A Nanobody Against AmmeMemoRadiSam System Protein B: Interface Mutations Trial by Trial

The target is AmmeMemoRadiSam system protein B from Thermococci, in a sequence that may be one domain of the protein.

Target sequence: MVIASTDMMHYGYAYGYMPFRARGDDLLGRIREWDFRVIQKILEFDYKGMFDEIRKMDHTMCGPGGVATAIVFSRLSGAVEAEVLHYTTSFEVSRSTDAIVGYVSIVMRKA

Starting nanobody, numbered sequentially along the chain: QVQLVESGGGSVQAGGSLRLSCAASGNIDDIVTMGWFRQAPGKEREGVAALRRYSDKTYYADSVKGRFTVSLDNAKNTVYLQMNSLKPEDTALYYCAASRGVSLSFGGRSEDRYYWGQGTQVTVSA

Predicted starting complex, target first:
């Protein structure tokens, strides 16, 4: 069993990264969707697709090389299933929209 | 908790078509896989079709390829199964399923890792 945890998007004026604008309560949903385009590739064990999505989106995910290593190690160890354990944003604590960070934990395991 | 509500089942003659719908609600934000399983009397439940919510990847059982199409309306959180050229062998209880994960073995993921609907009956007469 392998668990990968990482910071995803760094959204907002404070980070100089605003790939979209959205009205209040839709913003967190748009951030989640943006992150899940990358997360979906990780769940599929597709590290090449993960890097392709990051490049296309200019995504600000931390440590994609480390996540790719976790993917490869998990596959060599016999993992065939991956699942989101938890996804959240810094908004859950800070309640600020001028600097939002997404966070994900993913488990990779045998059947 | 996740709720899945199927609709669109019924009776049809062989060669006919049906469209199944599955509306998802509740804590669906982390759902990444949605799809359809079926169970005929006396048989094990089998995977029919699935899709990945945040990619264009779809998966089909060999017995339904070219006849069935799975699709998703993200705005309505609704997954569809268009079933064409139906055969008596397609008669089964069809279940909507959803997961926070991905399995590389389509249809091989254990049932306790899915959320399940109550099922909708499809009956295809000769």

Every structure, contact and binding outcome below was computed from models, not measured, so each effect on binding is a prediction.

The first trial was Y to S at position 54, in CDR2. In the starting design, the parent, Y54 packed on E33, F36 and Q40 of a target helix, and its backbone hydrogen-bonded to Q40. Incorporating the mutation was predicted to reduce affinity by a wide margin, so the parent stayed. The model found no dependable placement for S54. Serine is small and polar, and probably could not replace the contact of an aromatic ring with F36.

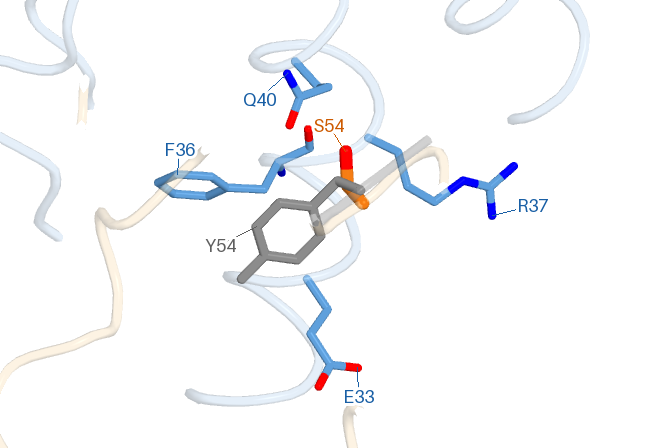
Y to S at position 54, with the old side chain in gray, the new one in orange and the target's E33, F36, R37 and Q40 in blue. Only one of the repeated predictions is pictured each time, with dashes for its possible hydrogen bonds; the text follows the consensus of the predictions, so the two can differ.

The second trial was D to Y at position 30, in CDR1, where D30 formed a salt bridge with the target's R32. Against the parent, the mutation likely won on binding, and Y30 was carried forward. The tyrosine packed on V84, H86 and Y87 of a target strand, and its side chain hydrogen-bonded to H86 and to the backbone of Y87. The neighboring D29 now formed a salt bridge with R32. A large aromatic side chain that can also hydrogen-bond probably suits this mixed surface better than a short acid.

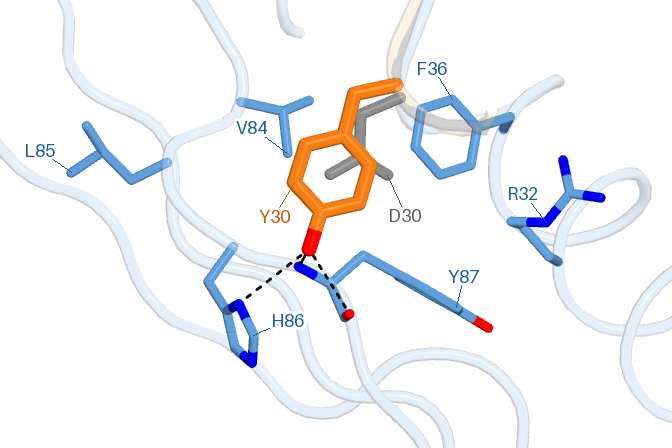
D to Y at position 30, shown with the target's R32, F36, V84, L85, H86 and Y87.

The third trial joined Y to S at position 30 with V to P at position 102. Y30 had the strand contacts just described. V102, in CDR3, packed on the target's L43 and E44 and paired backbone to backbone with A82. The double variant was predicted to suffer a large loss in affinity, and the parent was kept. Neither new residue had a dependable modeled position. Serine lacks tyrosine's ring and proline restricts the backbone, so either could have contributed; the trial does not separate them.

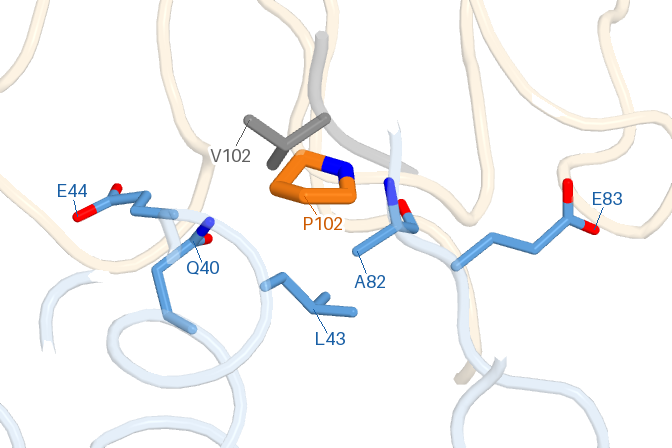
V to P at position 102, shown with the target's Q40, L43, E44, A82 and E83.

The fourth trial combined Y to N at position 30, Y to F at position 54 and K to S at position 57. Y30 and Y54 had their contacts with the strand and the helix, while K57 packed on the target's E44 and formed salt bridges with E44 and D46. Incorporating all three was predicted to reduce affinity greatly, and they were dropped. N30 kept V84 and the hydrogen bond to the backbone of Y87 but lost its packing on H86 and Y87. F54 still packed on the helix, now reaching R32 as well, and S57 had no steady contact. The lost ring at 30 and lost charge at 57 are both plausible causes, though neither was isolated.

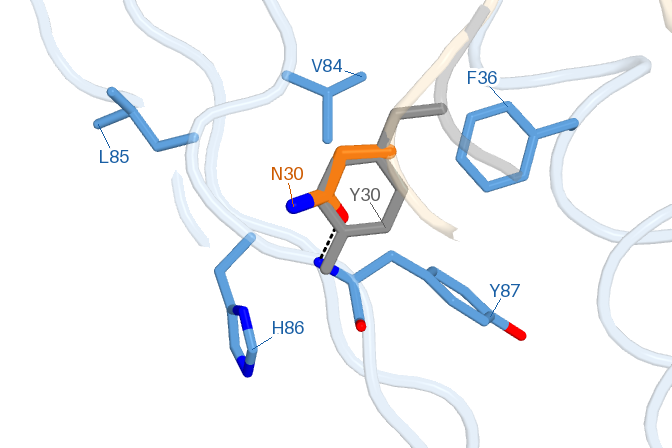
Y to N at position 30, shown with the target's F36, V84, L85, H86 and Y87.

The fifth trial brought together Y to R at position 30, Y to H at position 54 and S to A at position 55. The two tyrosines were as before, and S55 hydrogen-bonded to the target's E44. Against the parent, this combination likely lost on binding, and by a large margin, so the parent remained. R30 kept V84 and a hydrogen bond to H86, but not the packing on H86 and Y87. H54 packed only on F36, and A55 had little more than a glancing contact with Q40. The reduced packing at 30 and 54 may explain the result, but the mutations came together.

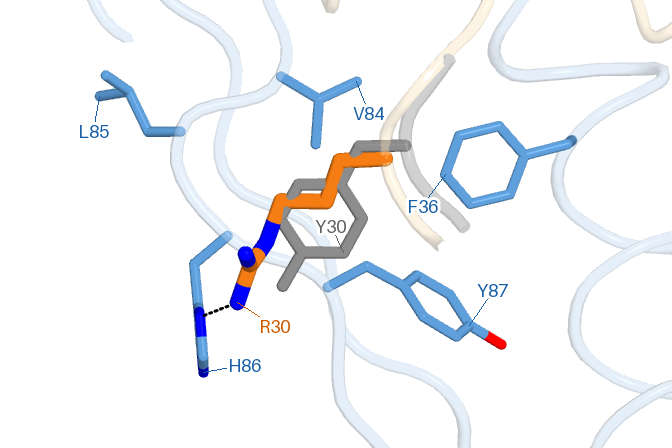
Y to R at position 30, shown with the target's F36, V84, L85, H86 and Y87.

The sixth trial was D to K at position 29, in CDR1. D29 packed on the target's R32 and formed a salt bridge with it. The variant was predicted to show no real change in affinity, and the parent was retained. K29 still packed on R32, but without the salt bridge, and the binder's R100 lost its backbone pairing with V84. Putting like charges together might be expected to cost something, so the contacts do not explain the tie.

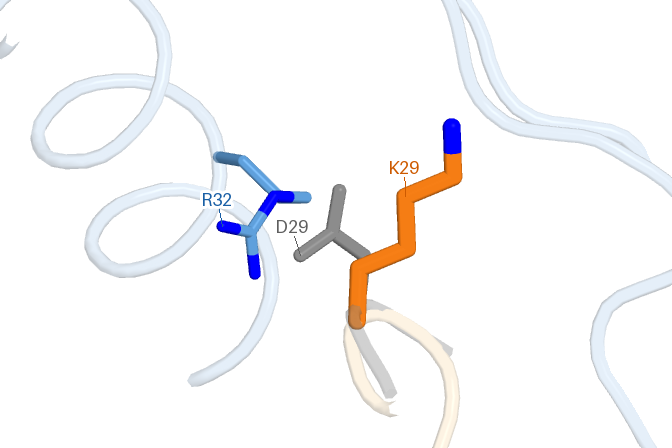
D to K at position 29, shown with the target's R32.

The seventh trial was G to L at position 101, in CDR3, where glycine made only slight contact with the target's A82 and E83. Incorporating leucine was predicted not to alter affinity appreciably, and G101 stayed in the parent. L101 packed on E81 and E83, but elsewhere Y30 lost its hydrogen bond to H86 and S55 its hydrogen bond to E44. The added packing may have been offset by these losses.

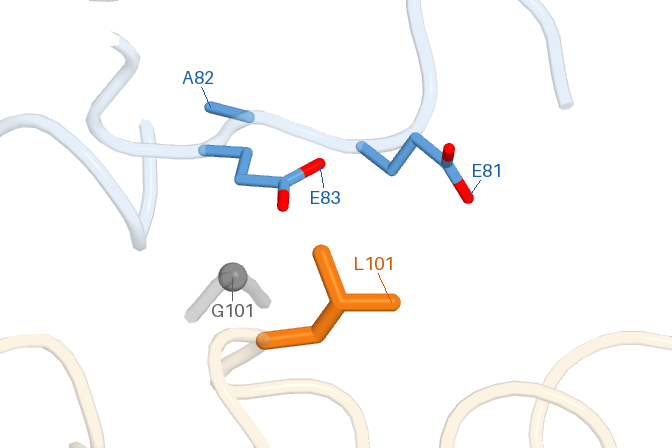
G to L at position 101, shown with the target's E81, A82 and E83.

The eighth trial combined S to P at position 103, S to A at position 110 and R to L at position 113, all in CDR3. The serines had only light contacts, S103 with the target's V80 and E81 and S110 with E81. R113 formed a salt bridge with E81 and packed on the target's R109, despite their like charges. Against the parent, the triple variant likely lost on binding by a large margin, and it was set aside. P103 kept a slight contact with V80, A110 had none that was steady, and L113 packed on E83 instead. The binder's own R109 also lost a salt bridge with E83. Fewer charge pairings may have contributed, but no single mutation can be blamed.

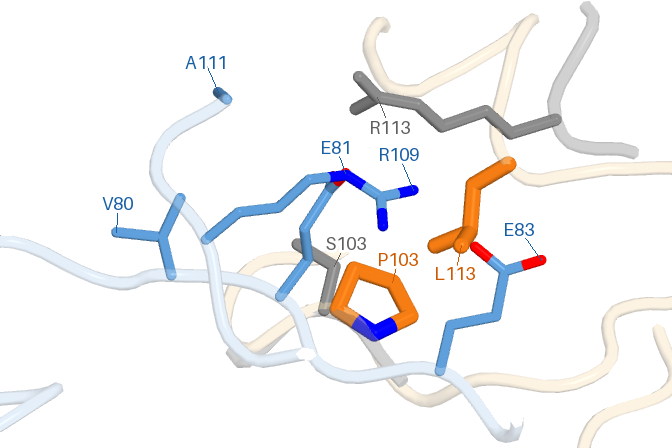
S to P at position 103 and R to L at position 113, shown with the target's V80, E81, E83, R109 and A111.

The ninth trial was L to F at position 104, in CDR3. L104 packed on the target's F45, R75 and V80 and paired backbone to backbone with V80. The variant was predicted to show a loss in affinity, and leucine was kept. F104 made the same listed contacts, so they do not explain the loss; the bulkier, flat ring may simply have fitted less well.

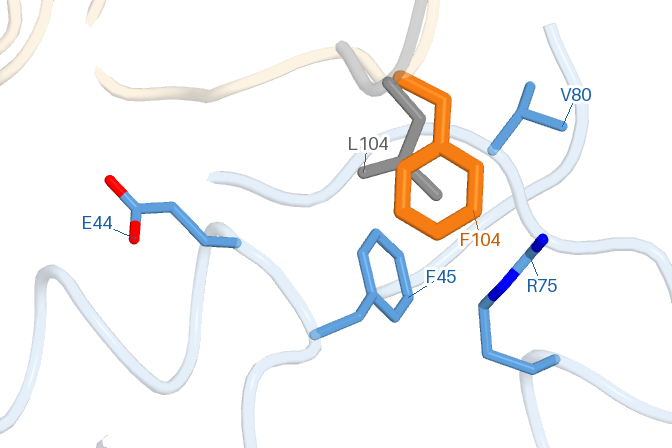
L to F at position 104, shown with the target's E44, F45, R75 and V80.

The tenth trial combined Y to F at position 54, G to L at position 101 and R to Y at position 113. Y54 packed on the helix, G101 made slight contact with A82 and E83, and R113 had its salt bridge with E81. Incorporating the three together was predicted to boost affinity, and the triple variant became the new parent. F54 kept every contact listed for Y54, and L101 packed on E81. Y113 made no steady contact, and the binder's D112 now sat near the like-charged E81. With some contacts gained and several lost, the list does not account for the improvement, nor does it show which mutation produced it.

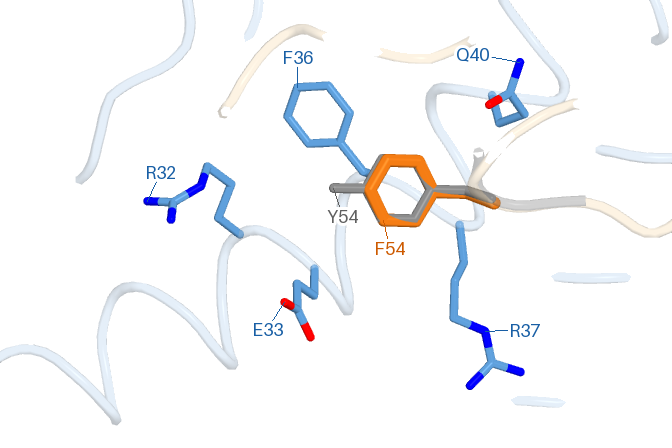
Y to F at position 54, shown with the target's R32, E33, F36, R37 and Q40.

The eleventh trial joined D to S at position 29, Y to N at position 30 and R to F at position 53. D29 held R32 by packing and a salt bridge; Y30 packed on V84, H86 and Y87 and hydrogen-bonded to the backbone of Y87; R53 only grazed Q40. Against the parent, the combination likely lost on binding, so it was not adopted. S29 kept only a backbone hydrogen bond to R32, N30 packed on V84 alone, and F53 added nothing to its slight contact. The smaller side chains at 29 and 30 probably gave up useful surface, although their separate effects are unknown.

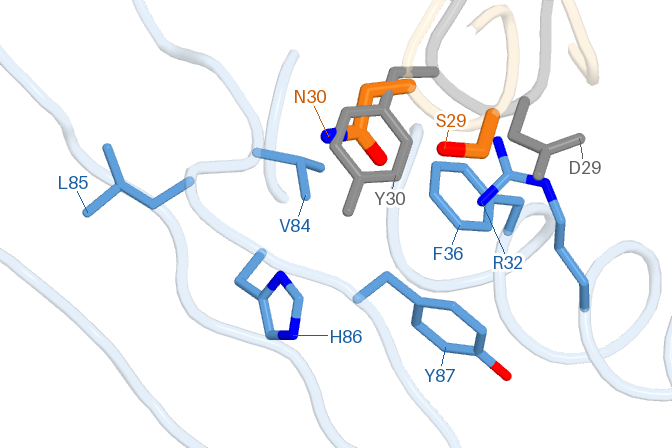
D to S at position 29 and Y to N at position 30, shown with the target's R32, F36, V84, L85, H86 and Y87.

The twelfth trial combined D to E at position 29, Y to D at position 30 and V to A at position 102. D29 and Y30 were as in the previous trial, and V102 packed on L43 and E44 while pairing with the backbone of A82. The variant was predicted to show a large loss in affinity, leaving the parent in place. E29 still packed on R32, and D30 formed a salt bridge with R32 in place of the strand contacts. A102 kept L43 and the backbone pairing but lost E44. Reduced packing at 30 and 102 is a likely factor, with the shares unresolved.

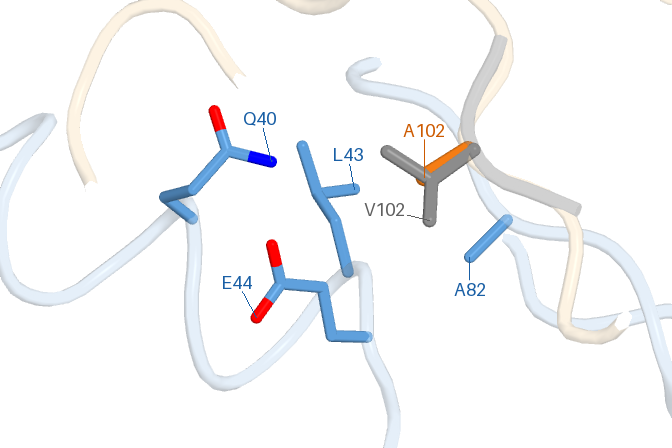
V to A at position 102, shown with the target's Q40, L43, E44 and A82.

The thirteenth trial paired D to G at position 56 with R to T at position 100. D56 had no steady target contact; R100 formed a salt bridge with E83 and hydrogen-bonded to the backbone of V84. Incorporating both was predicted to boost affinity, and both entered the parent. T100 hydrogen-bonded to E83, while L101 and Y114 now packed on E83 too. The smaller threonine may have left these neighbors more room, but a contribution from G56, still without contact, cannot be excluded.

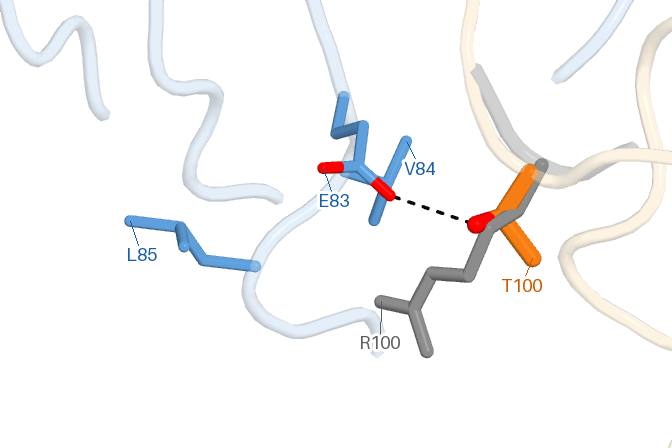
R to T at position 100, shown with the target's E83, V84 and L85.

The fourteenth trial was V to E at position 32, in CDR1, where valine packed on the target's F36 and L43. Against the parent, the mutation likely lost on binding, again heavily, and valine stayed. E32 had no dependable modeled position. A charged side chain is probably a poor match for these two nonpolar neighbors.

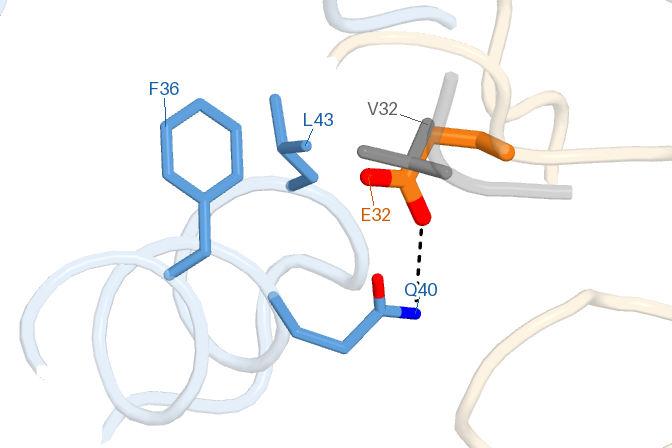
V to E at position 32, shown with the target's F36, Q40 and L43.

The fifteenth trial joined F to H at position 54 with L to W at position 104. F54 packed on E33, F36 and Q40, and L104 on F45, R75 and V80. The double variant was predicted to show a large loss in affinity, and the parent was unchanged. H54 lost its packing on E33, while W104 kept all of leucine's listed contacts. Histidine's greater polarity and tryptophan's bulk are both possible causes.

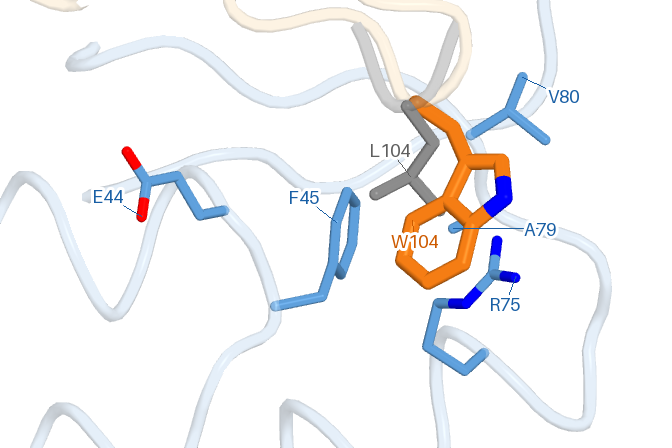
L to W at position 104, shown with the target's E44, F45, R75, A79 and V80.

The sixteenth trial was L to G at position 101, where leucine packed on E81 and E83. Incorporating glycine was predicted to reduce affinity, so leucine was kept. G101 made only slight contact with A82 and E83, although T100 gained packing on E83. The loss of leucine's side chain surface is the likely reason. The reverse mutation had made no clear difference in an earlier parent, so its value seems to depend on the surrounding residues.

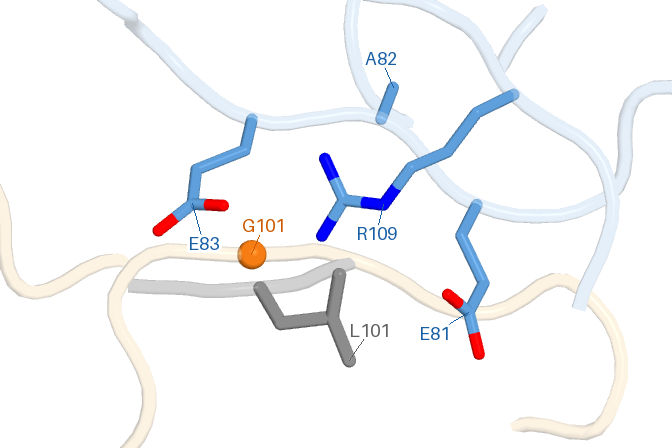
L to G at position 101, shown with the target's E81, A82, E83 and R109.

The seventeenth trial was D to N at position 29, where the acid packed on R32 and formed a salt bridge with it. Against the parent, the mutation likely tied on binding, and D29 was retained. N29 still packed on R32 and hydrogen-bonded to it, which may have made up for the lost charge pairing.

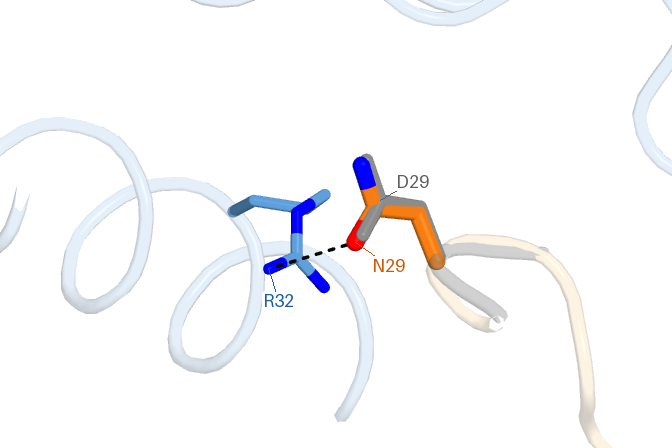
D to N at position 29, shown with the target's R32.

The eighteenth trial was F to R at position 54, where the ring packed on E33, F36 and Q40. The variant was predicted to show a large loss in affinity, and F54 stayed. R54 had no dependable modeled position. A flexible, charged side chain probably cannot replace an aromatic ring against F36.

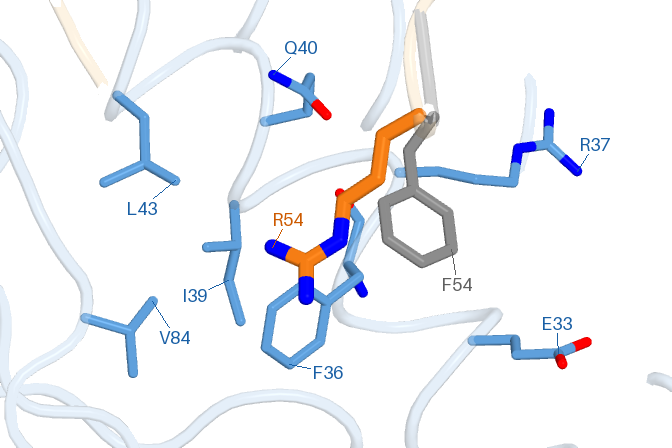
F to R at position 54, shown with the target's E33, F36, R37, I39, Q40, L43 and V84.

The best design was therefore the parent from the thirteenth trial. It carried D30Y, Y54F, D56G, R100T, G101L and R113Y, and was predicted to bind far better than the start.

Final nanobody: QVQLVESGGGSVQAGGSLRLSCAASGNIDYIVTMGWFRQAPGKEREGVAALRRFSGKTYYADSVKGRFTVSLDNAKNTVYLQMNSLKPEDTALYYCAASTLVSLSFGGRSEDYYYWGQGTQVTVSA

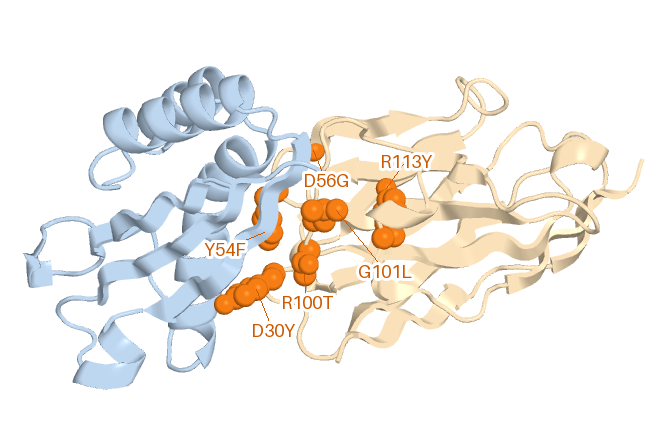
The whole final complex, with the target in pale blue, the binder in pale orange and the side chains that differ from the start as orange spheres.

The predictions favor a binder that meets this target's helix and strand with well-packed, mostly nonpolar or aromatic side chains. Position 54 needs an aromatic ring against E33, F36 and Q40. Phenylalanine served in the best design, serine and arginine each failed alone, and histidine appeared only in losing combinations. Position 30 favors tyrosine, which beat aspartate directly; asparagine, serine and arginine fared poorly there, but always alongside other mutations. Position 32 wants a small nonpolar residue such as valine beside F36 and L43, and not glutamate.

In CDR3, leucine is favored at 104, where phenylalanine lost alone and tryptophan lost in company. Valine at 102 is the safest choice, though alanine and proline were never tested singly. Leucine at 101 helps in the final setting, and threonine at 100 works there beside E83, with its own share unproven. Position 29 is tolerant: aspartate, asparagine and lysine came out about equal near R32. K57 and S55, both near E44, are sensible to keep, but their replacements were tried only in combinations. Above all, the predictions advise against putting charge at 32 or 54, giving up the ring at 54, or adding bulk at 104. A longer contact list alone is no guarantee of predicted gain.